The target is a DUF4160 domain-containing protein from Flavobacteriaceae.

Target sequence: MPTLHIENGIKVECFSGDHPPPHVHVSYGEHEDLIIINSADIYEGDLPIRKRKLAIAYVAENKEFLLRTFLFLNPQLARNENK

Starting antibody Fv, numbered sequentially along each chain: VH: EVQLVQSGAEVKKPGASVKVSCKASGYTFTNSIIYWVRQAPGQGLEWIGEILVQVKLANFNEKFKSRATLTVDTSTSTAYLELSSLRSEDTAVYYCARSSPEDYWGQGTLVTVSS VL: DIQMTQSPSSLSASVGDRVTITCKASQNEFSFYAWFQQKPGKAPKGLIRSETILNSGVPSRFSGSGSGTDFTLTISSLQPEDFATYYCQQSYGLTITFGQGTKVEIK

Here is the predicted structure of the unmutated complex.
Amino acid sequence: MPTLHIENGIKVECFSGDHPPPHVHVSYGEHEDLIIINSADIYEGDLPIRKRKLAIAYVAENKEFLLRTFLFLNPQLARNENK
Amino acid sequence: EVQLVQSGAEVKKPGASVKVSCKASGYTFTNSIIYWVRQAPGQGLEWIGEILVQVKLANFNEKFKSRATLTVDTSTSTAYLELSSLRSEDTAVYYCARSSPEDYWGQGTLVTVSS
Amino acid sequence: DIQMTQSPSSLSASVGDRVTITCKASQNEFSFYAWFQQKPGKAPKGLIRSETILNSGVPSRFSGSGSGTDFTLTISSLQPEDFATYYCQQSYGLTITFGQGTKVEIK
């Protein structure tokens, strides 16, 4: 939904109505990765290795911003604490 | 360099409203979360709320939710806090801050509420 | 409710001392911790984000450590400019909470 960042042809996006765990969609041309925000791990995707490394670095550097953005767009997931 | 410059000190009567401005420069304003914190005299820091600038969505400390409004004007790179129904315990220095990637704070705005 | 307990509330120390400030939270899921320095009459200044990451321009004598619910700010060799009040901050879900503060005074 909103594009959060564009750098080096890499686009970082976050969507409402998305699933846990908190993640971002990172695209470069026709390629995409889903990156878990908290760990910067690749959930799945096919980004070229050089672009993937840049995307991972961006996520690792901006975890709090990305997590808060994800939770703003998916507020139901912010309340998964007490059971 | 990143700067957040806030509006000047305000003196208000109980029941009034105040609107504090926070003008940002030195970075891409729309790619940020602006948060607001206040500090009463001799007290610690109290979080009021935050706004995701790109989509203009705000989130509040429950304590302030009924009285606080956060807005942004992207054409001037300015964030605003409006606090209504002021009480004497709202006397504080009000700060805006950018949270990511690193925190940068405005200089603070003293709001004094007295009869 | 997230409760943040910061200790000590104040301490007296000499230039060159090792200073340790601790912060304890009741819950830690989806949490990030930060440390801030505030001098009288000034806005807070960010020191450490995401538990251990030093902000730009912050001297290397500052470090953050910890995991789970227990977090520590350490000043390895206190300098005259480090006499200030220090706050921890927790971001938990959509809630942000500050500790009560630790005033570091000259002995």
């Amino acid at each position: 939904m909103p594009t959060l960042h564009i750098e080096n042809g890499i686009k970082v996006e976050c969507f409402s109505g998305d699933h846990p765990p908190p993640h971002v969609h990172v695209s470069y041309g026709e390629h995409e990765d889903l990156i878990i925000i908290n760990s910067a791990d690749i959930y799945e995707g096919d980004l070229p290795i050089r672009k993937r490394k840049l995307a991972i670095a961006y996520v690792a550097e901006n975890k709090e911003f990305l997590l808060r953005t994800f939770l703003f767009l998916n507020p139901q997931l912010a309340r998964n604490e007490n059971k | 360099e990143v700067q957040l410059v806030q509006s000047g000190a305000e003196v208000k009567k109980p029941g009034a409203s105040v609107k504090v401005s926070c003008k940002a420069s030195g970075y891409t304003f729309t790619n940020s979360i602006i948060y607001w914190v206040r500090q009463a005299p001799g007290q610690g820091l109290e979080w009021i709320g935050e706004i995701l600038v790109q989509v203009k969505l705000a989130n509040f400390n429950e304590k302030f939710k009924s009285r606080a409004t956060l807005t942004v004007d992207t054409s001037t790179s300015t964030a605003y806090l409006e606090l209504s129904s002021l009480r004497s315990e709202d006397t504080a220095v009000y700060y805006c801050a950018r949270s990511s990637p690193e925190d940068y704070w405005g200089q603070g705005t003293l709001v004094t509420v007295s009869s | 409710d997230i409760q943040m307990t910061q200790s000590p509330s104040s301490l007296s120390a000499s230039v060159g001392d090792r200073v340790t400030i601790t912060c304890k939270a009741s819950q830690n899921e989806f949490s990030f911790y930060a440390w801030f320095q505030q001098k009288p009459g000034k806005a807070p200044k960010g020191l450490i984000r995401s538990e251990t990451i030093l902000n730009s321009g912050v001297p290397s004598r500052f470090s953050g450590s910890g995991s789970g619910t227990d977090f520590t700010l350490t000043i390895s060799s206190l300098q005259p400019e480090d006499f200030a009040t220090y706050y921890c901050q927790q971001s938990y879900g959509l809630t942000i909470t500050f500790g009560q503060g630790t005033k570091v005074e000259i002995k």

All structures and binding effects here come from computation, not measurement.

Q: Does changing light phenylalanine 30 to histidine and light leucine 94 to isoleucine reduce binding?

A: Yes, predicted binding falls, so the starting design remains the parent, the one we keep editing. Light His30 gains contact with target Pro22, Leu67 and Glu81. Light Ile94 keeps the backbone hydrogen bond to target Arg68 but loses target Ala78. This mixed exchange doesn't clearly explain the drop.

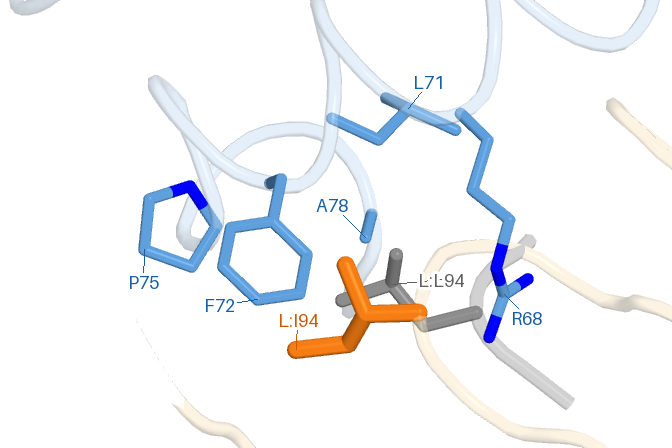
Light leucine 94 to isoleucine, with the old side chain gray, the new one orange, and target Arg68, Leu71, Phe72 and Ala78 blue. Dashes in these pictures mark polar contacts in a single prediction; the discussion ignores those that don't recur across predictions.

Q: Do heavy serine 32 to alanine and light glycine 93 to aspartate make this binder stickier?

A: No, it is modelled as about equally sticky, and the parent stays. Heavy 32 only grazes target Phe65 either way. Light 93 bonds to target Arg68 through its backbone, which may be why a new side chain matters little.

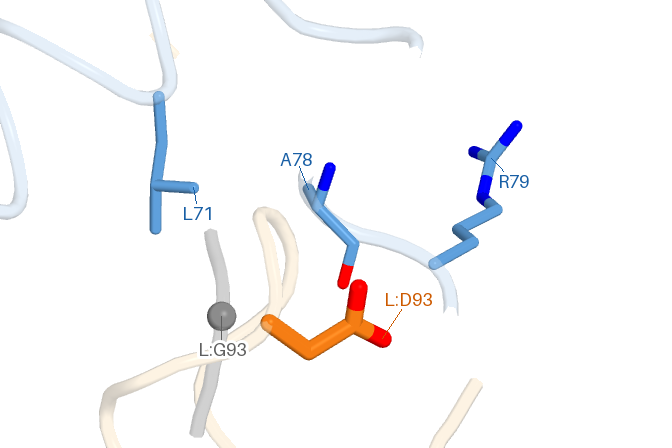
Light glycine 93 to aspartate, near target Leu71, Ala78 and Arg79.

Q: Can I order heavy proline 101 to glycine with light glycine 93 to alanine without losing binding?

A: Yes, binding is expected to hold steady, though neither edit is kept. Heavy Gly101 adds a backbone hydrogen bond to target Asn62 with no evident payoff, and light Ala93 preserves the backbone bond to target Arg68.

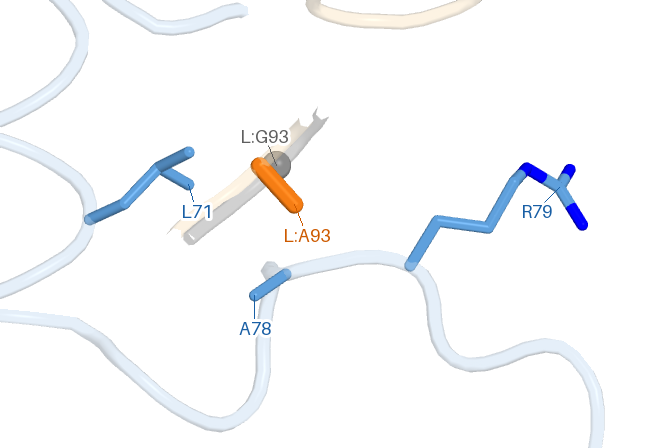
Light glycine 93 to alanine, near target Leu71, Ala78 and Arg79.

Q: Heavy serine 99 to leucine plus heavy proline 101 to glycine: good idea or bad idea?

A: Good idea: predicted affinity rises, and this candidate becomes the parent. In CDR-H3, heavy Ser99 has no stable contact, whereas leucine rests against target Glu64 and Phe65, taking over the latter from heavy Ser100. Covering an aromatic ring with a hydrophobic side chain is the likely benefit, though the flexible glycine may contribute.

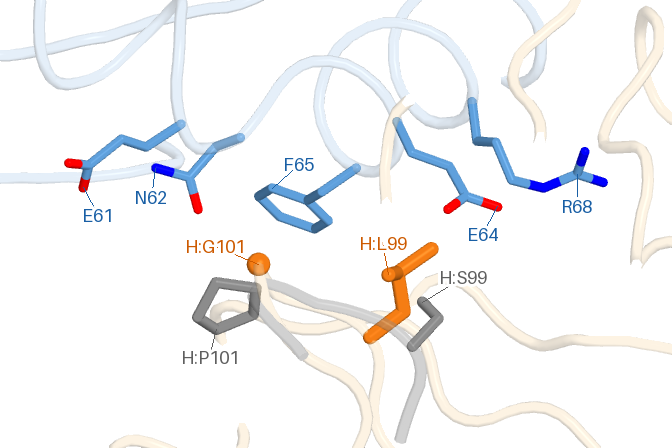
Heavy serine 99 to leucine and proline 101 to glycine, with target Asn62, Glu64 and Phe65.

Q: Do heavy serine 100 to leucine and light isoleucine 53 to leucine reduce binding?

A: Yes, computed binding weakens, and the parent stands. Heavy Leu100 settles on target Glu64 and Phe65 while heavy Leu99 loses both, suggesting that the neighbors compete for one patch. Light Arg49 also loses its hydrogen bond to target Glu61, and light 53 gives up a faint contact with target Ala60.

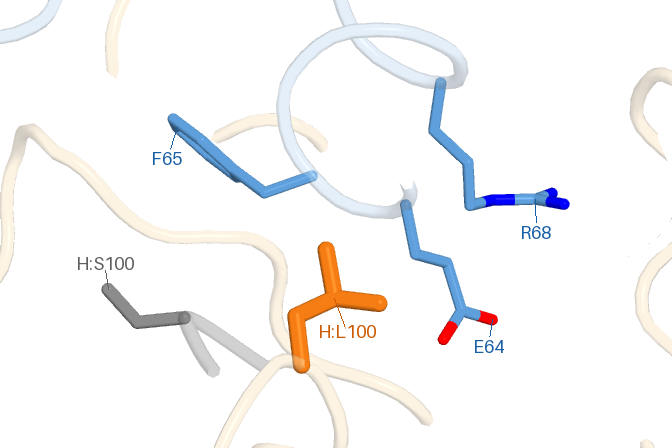
Heavy serine 100 to leucine by target Glu64, Phe65 and Arg68, with the old binder overlaid on the new pose.

Q: Do heavy alanine 58 to threonine, light tyrosine 33 to leucine and light isoleucine 53 to leucine make the binder stickier?

A: Yes, it is predicted to be stickier, and all three edits enter the parent. The contacts don't show why. As before, heavy 58 skims target Phe72, light 53 skims target Ala60, and light 33 has no lasting target contact.

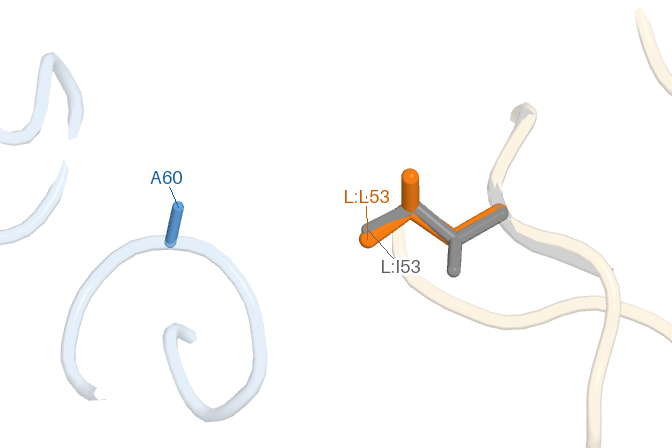
Light isoleucine 53 to leucine, beside target Ala60.

Q: Can I order heavy glycine 101 to histidine, light tyrosine 92 to leucine and light isoleucine 96 to tryptophan without worrying about binding?

A: No, predicted binding drops sharply, so the parent stays. This candidate has no reliable modelled pose, leaving its contacts unknown. In the parent, light Ile96 lies against target Arg68, so crowding by tryptophan is one guess, but any of the edits could be responsible.

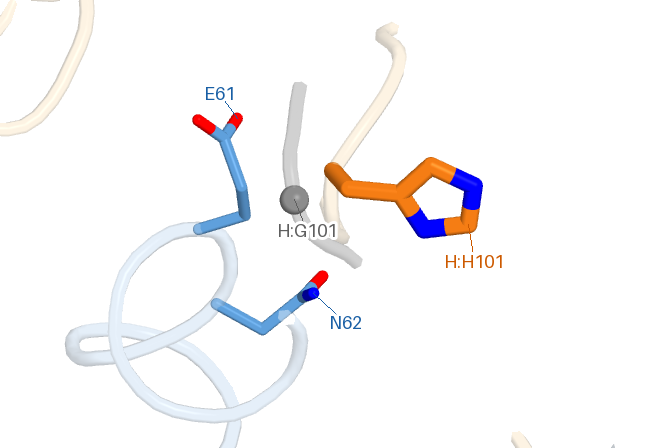
Heavy glycine 101 to histidine, with target Glu61 and Asn62.

Q: Heavy leucine 52 to tryptophan, light phenylalanine 32 to glutamate and light tyrosine 92 to asparagine: good idea or bad?

A: Bad idea: modelled binding drops, and nothing is kept. Heavy Trp52 reaches more of the target and light 92 stays marginal, but the pose shifts. Light Glu32 loses the ring's contacts with target Lys63, Glu64 and Leu67. An acid plausibly suits this partly greasy, partly acidic patch poorly.

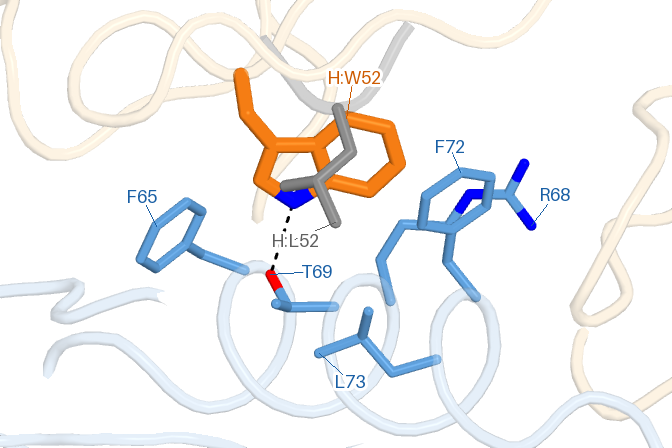
Heavy leucine 52 to tryptophan, among target Phe65, Arg68, Thr69 and Phe72.

Q: Do heavy leucine 52 to arginine and heavy leucine 99 to valine reduce binding?

A: Yes, the predicted loss is large, and the parent stands. Heavy Val99 seems too short, losing target Glu64 and only brushing Phe65. Heavy Arg52 adds a hydrogen bond to target Thr69, but placing its charge against target Phe65 and Phe72 may be costly.

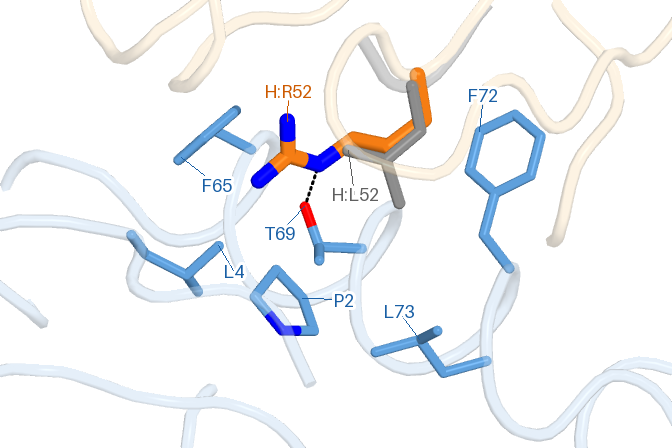
Heavy leucine 52 to arginine, among target Phe65, Thr69 and Phe72.

Q: Do heavy asparagine 31 to tyrosine and heavy serine 100 to lysine make the binder stickier?

A: No, it is computed to be about as sticky, so neither is adopted. Heavy Tyr31 trades a hydrogen bond to the target's Leu4 backbone for packing along target Thr3, Leu4 and His5. Heavy Lys100 leans on target Phe65 without displacing heavy Leu99, perhaps explaining why it is tolerated.

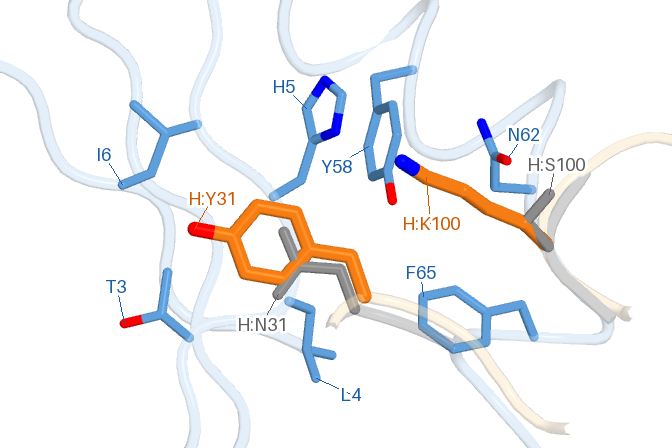
Heavy asparagine 31 to tyrosine and serine 100 to lysine, with target Thr3, Leu4, His5 and Phe65.

Q: Can I order heavy leucine 99 to arginine with light arginine 49 to histidine without losing binding?

A: No, binding is expected to drop, and the parent stays. Heavy Arg99 forms a salt bridge with target Glu64 but leaves Phe65, and light His49 loses the bond to the target's Glu61 backbone. The pose moves, pulling heavy Ile33, Glu50 and Leu52 off target Phe72. The new charge pair apparently cannot cover those losses.

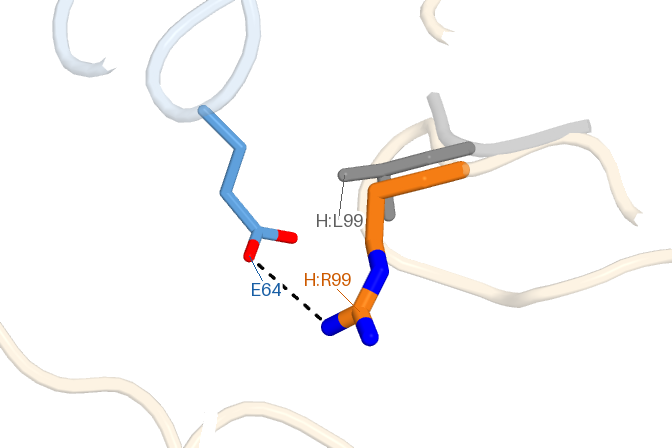
Heavy leucine 99 to arginine by target Glu64, with the old binder overlaid on the new pose.

Q: Heavy leucine 57 to alanine plus light serine 91 to leucine: good idea or bad?

A: Neither, really. Predicted binding holds, and so does the parent. Heavy Ala57 still reaches target Phe72, so a long side chain seems unnecessary there. Light Leu91 touches target Arg68 as well as Glu64, with no net gain for the pair.

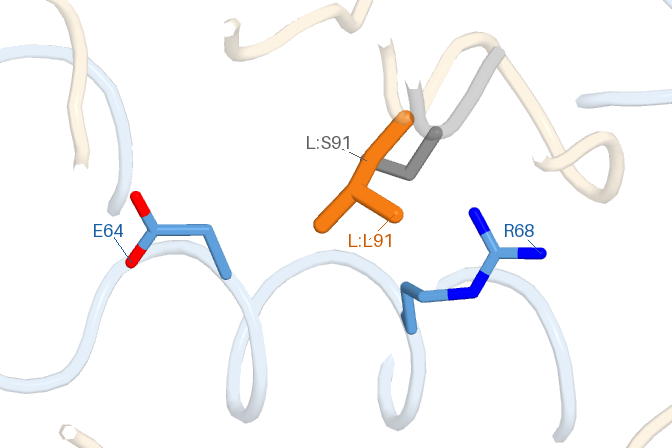
Light serine 91 to leucine, beside target Glu64 and Arg68.

Q: Do heavy valine 55 to tyrosine and heavy asparagine 59 to lysine reduce binding?

A: No, modelled binding holds, and the parent is unchanged. Heavy Tyr55 extends beyond target Pro2 to Met1 and Leu73, while heavy Lys59 keeps the contact with target Phe72. Extra contact around the target's N-terminus again seems to buy little.

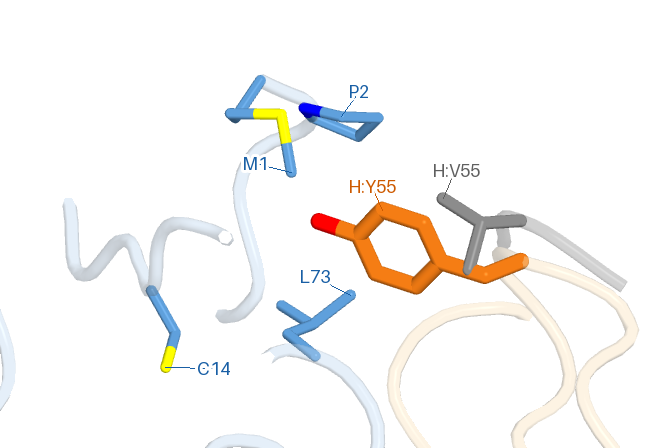
Heavy valine 55 to tyrosine, near target Met1, Pro2 and Leu73.

Q: Do heavy serine 100 to threonine, heavy glycine 101 to methionine and light arginine 49 to serine make the binder stickier?

A: No, it is predicted to be far less sticky, and the candidate is dropped. Short light Ser49 loses the bond to target Glu61, and neither heavy edit adds firm contact. Unedited heavy Leu99 also comes away from target Glu64 and Phe65, hinting that the loop is disturbed.

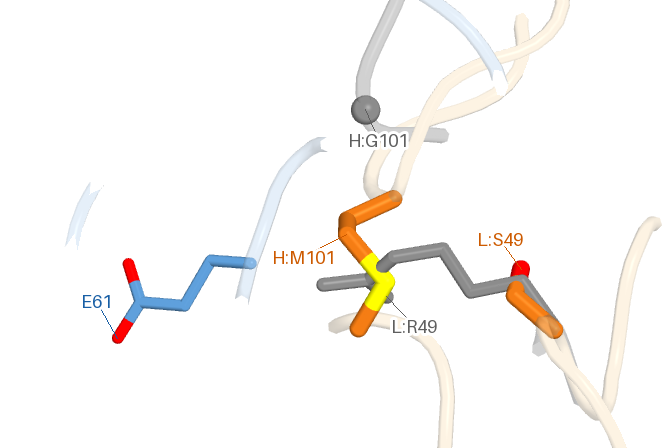
Heavy glycine 101 to methionine and light arginine 49 to serine by target Glu61, with the old binder overlaid on the new pose.

Q: Can I order heavy isoleucine 33 to glutamine with light arginine 49 to asparagine without worrying about binding?

A: No, computed binding falls steeply, so the parent stays. Heavy Gln33 gains a hydrogen bond to target Thr69 but loses Arg68, and puts a polar amide against target Phe65 and Phe72. Light Asn49 lets go of target Glu61. Either edit, or both, could account for the fall.

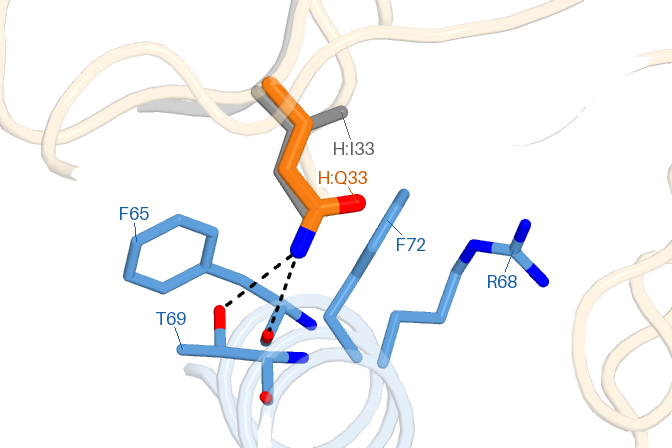
Heavy isoleucine 33 to glutamine, among target Phe65, Arg68, Thr69 and Phe72.

Q: Heavy threonine 58 to alanine plus heavy leucine 99 to serine: good idea or bad?

A: Bad idea: predicted binding drops, and neither reversion is kept. Heavy 58 grazes target Phe72 either way, while heavy Ser99 hardly reaches target Glu64 and Phe65. That points to the missing leucine without isolating it.

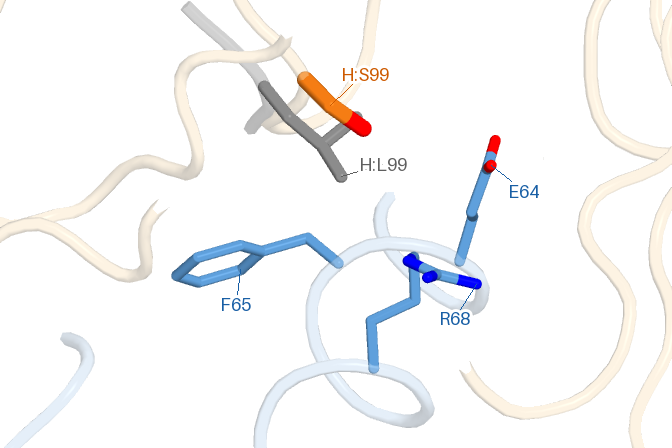
Heavy leucine 99 to serine, with target Glu64, Phe65 and Arg68.

Q: Do light glutamate 29 to isoleucine and light phenylalanine 30 to tyrosine reduce binding?

A: No, they increase predicted binding, and both are kept. Light Ile29 makes no stable target contact, while the ring at light 30 moves from target Pro22 and Leu67 to Asn38. Light Ser31 gains a hydrogen bond to target Lys63, and light Ser50 adds packing there and a backbone bond to target Glu64. The benefit may come from CDR-L1 and its neighbors resettling.

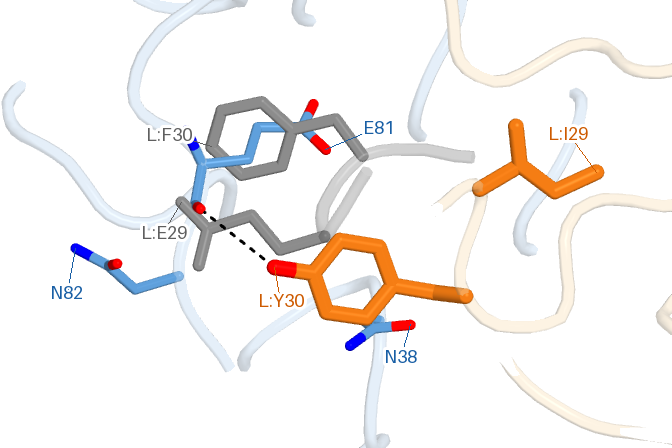
Light glutamate 29 to isoleucine and phenylalanine 30 to tyrosine near target Asn38, Glu81 and Asn82, with the old binder overlaid on the new pose.

That candidate is the best overall, with a confidently modelled interface and far better predicted binding than the start. It carries heavy Thr58, Leu99 and Gly101, and light Ile29, Tyr30, Leu33 and Leu53.

Final sequence: VH: EVQLVQSGAEVKKPGASVKVSCKASGYTFTNSIIYWVRQAPGQGLEWIGEILVQVKLTNFNEKFKSRATLTVDTSTSTAYLELSSLRSEDTAVYYCARLSGEDYWGQGTLVTVSS VL: DIQMTQSPSSLSASVGDRVTITCKASQNIYSFLAWFQQKPGKAPKGLIRSETLLNSGVPSRFSGSGSGTDFTLTISSLQPEDFATYYCQQSYGLTITFGQGTKVEIK

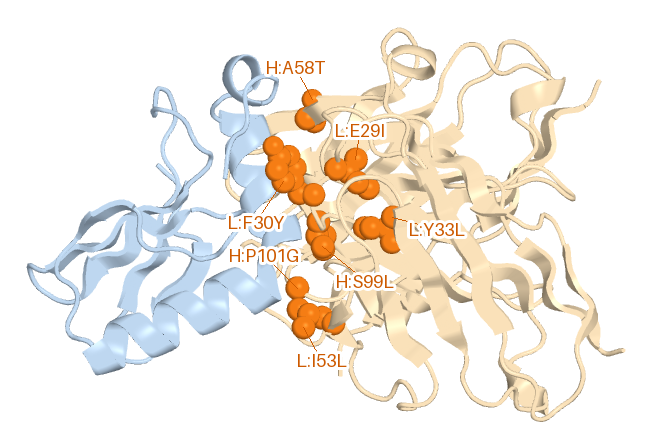
The final complex, with the target pale blue, the binder pale orange and side chains that differ from the start as orange spheres.

The predictions favor hydrophobic cover for the target's helical face around Phe65 and Phe72, supplied by aliphatic side chains at heavy Ile33, Leu52 and Leu99. Target Arg68 takes a salt bridge from heavy Glu50, backbone hydrogen bonds from light 91, 93 and 94, and packing from light Ile96. Near target Glu61 to Glu64, the models favor aromatic light Phe32, the long hydrogen-bond donor light Arg49, and small polar light Ser31 and Ser50.

They disfavor candidates that shorten or dislodge heavy Leu99, replace light Arg49, or put polar or charged groups at heavy 33, 52 or 99 or light 32. Those edits all come alongside others, so individual blame is an inference. Still, a new hydrogen bond or salt bridge repeatedly fails to rescue predicted binding when existing packing is lost.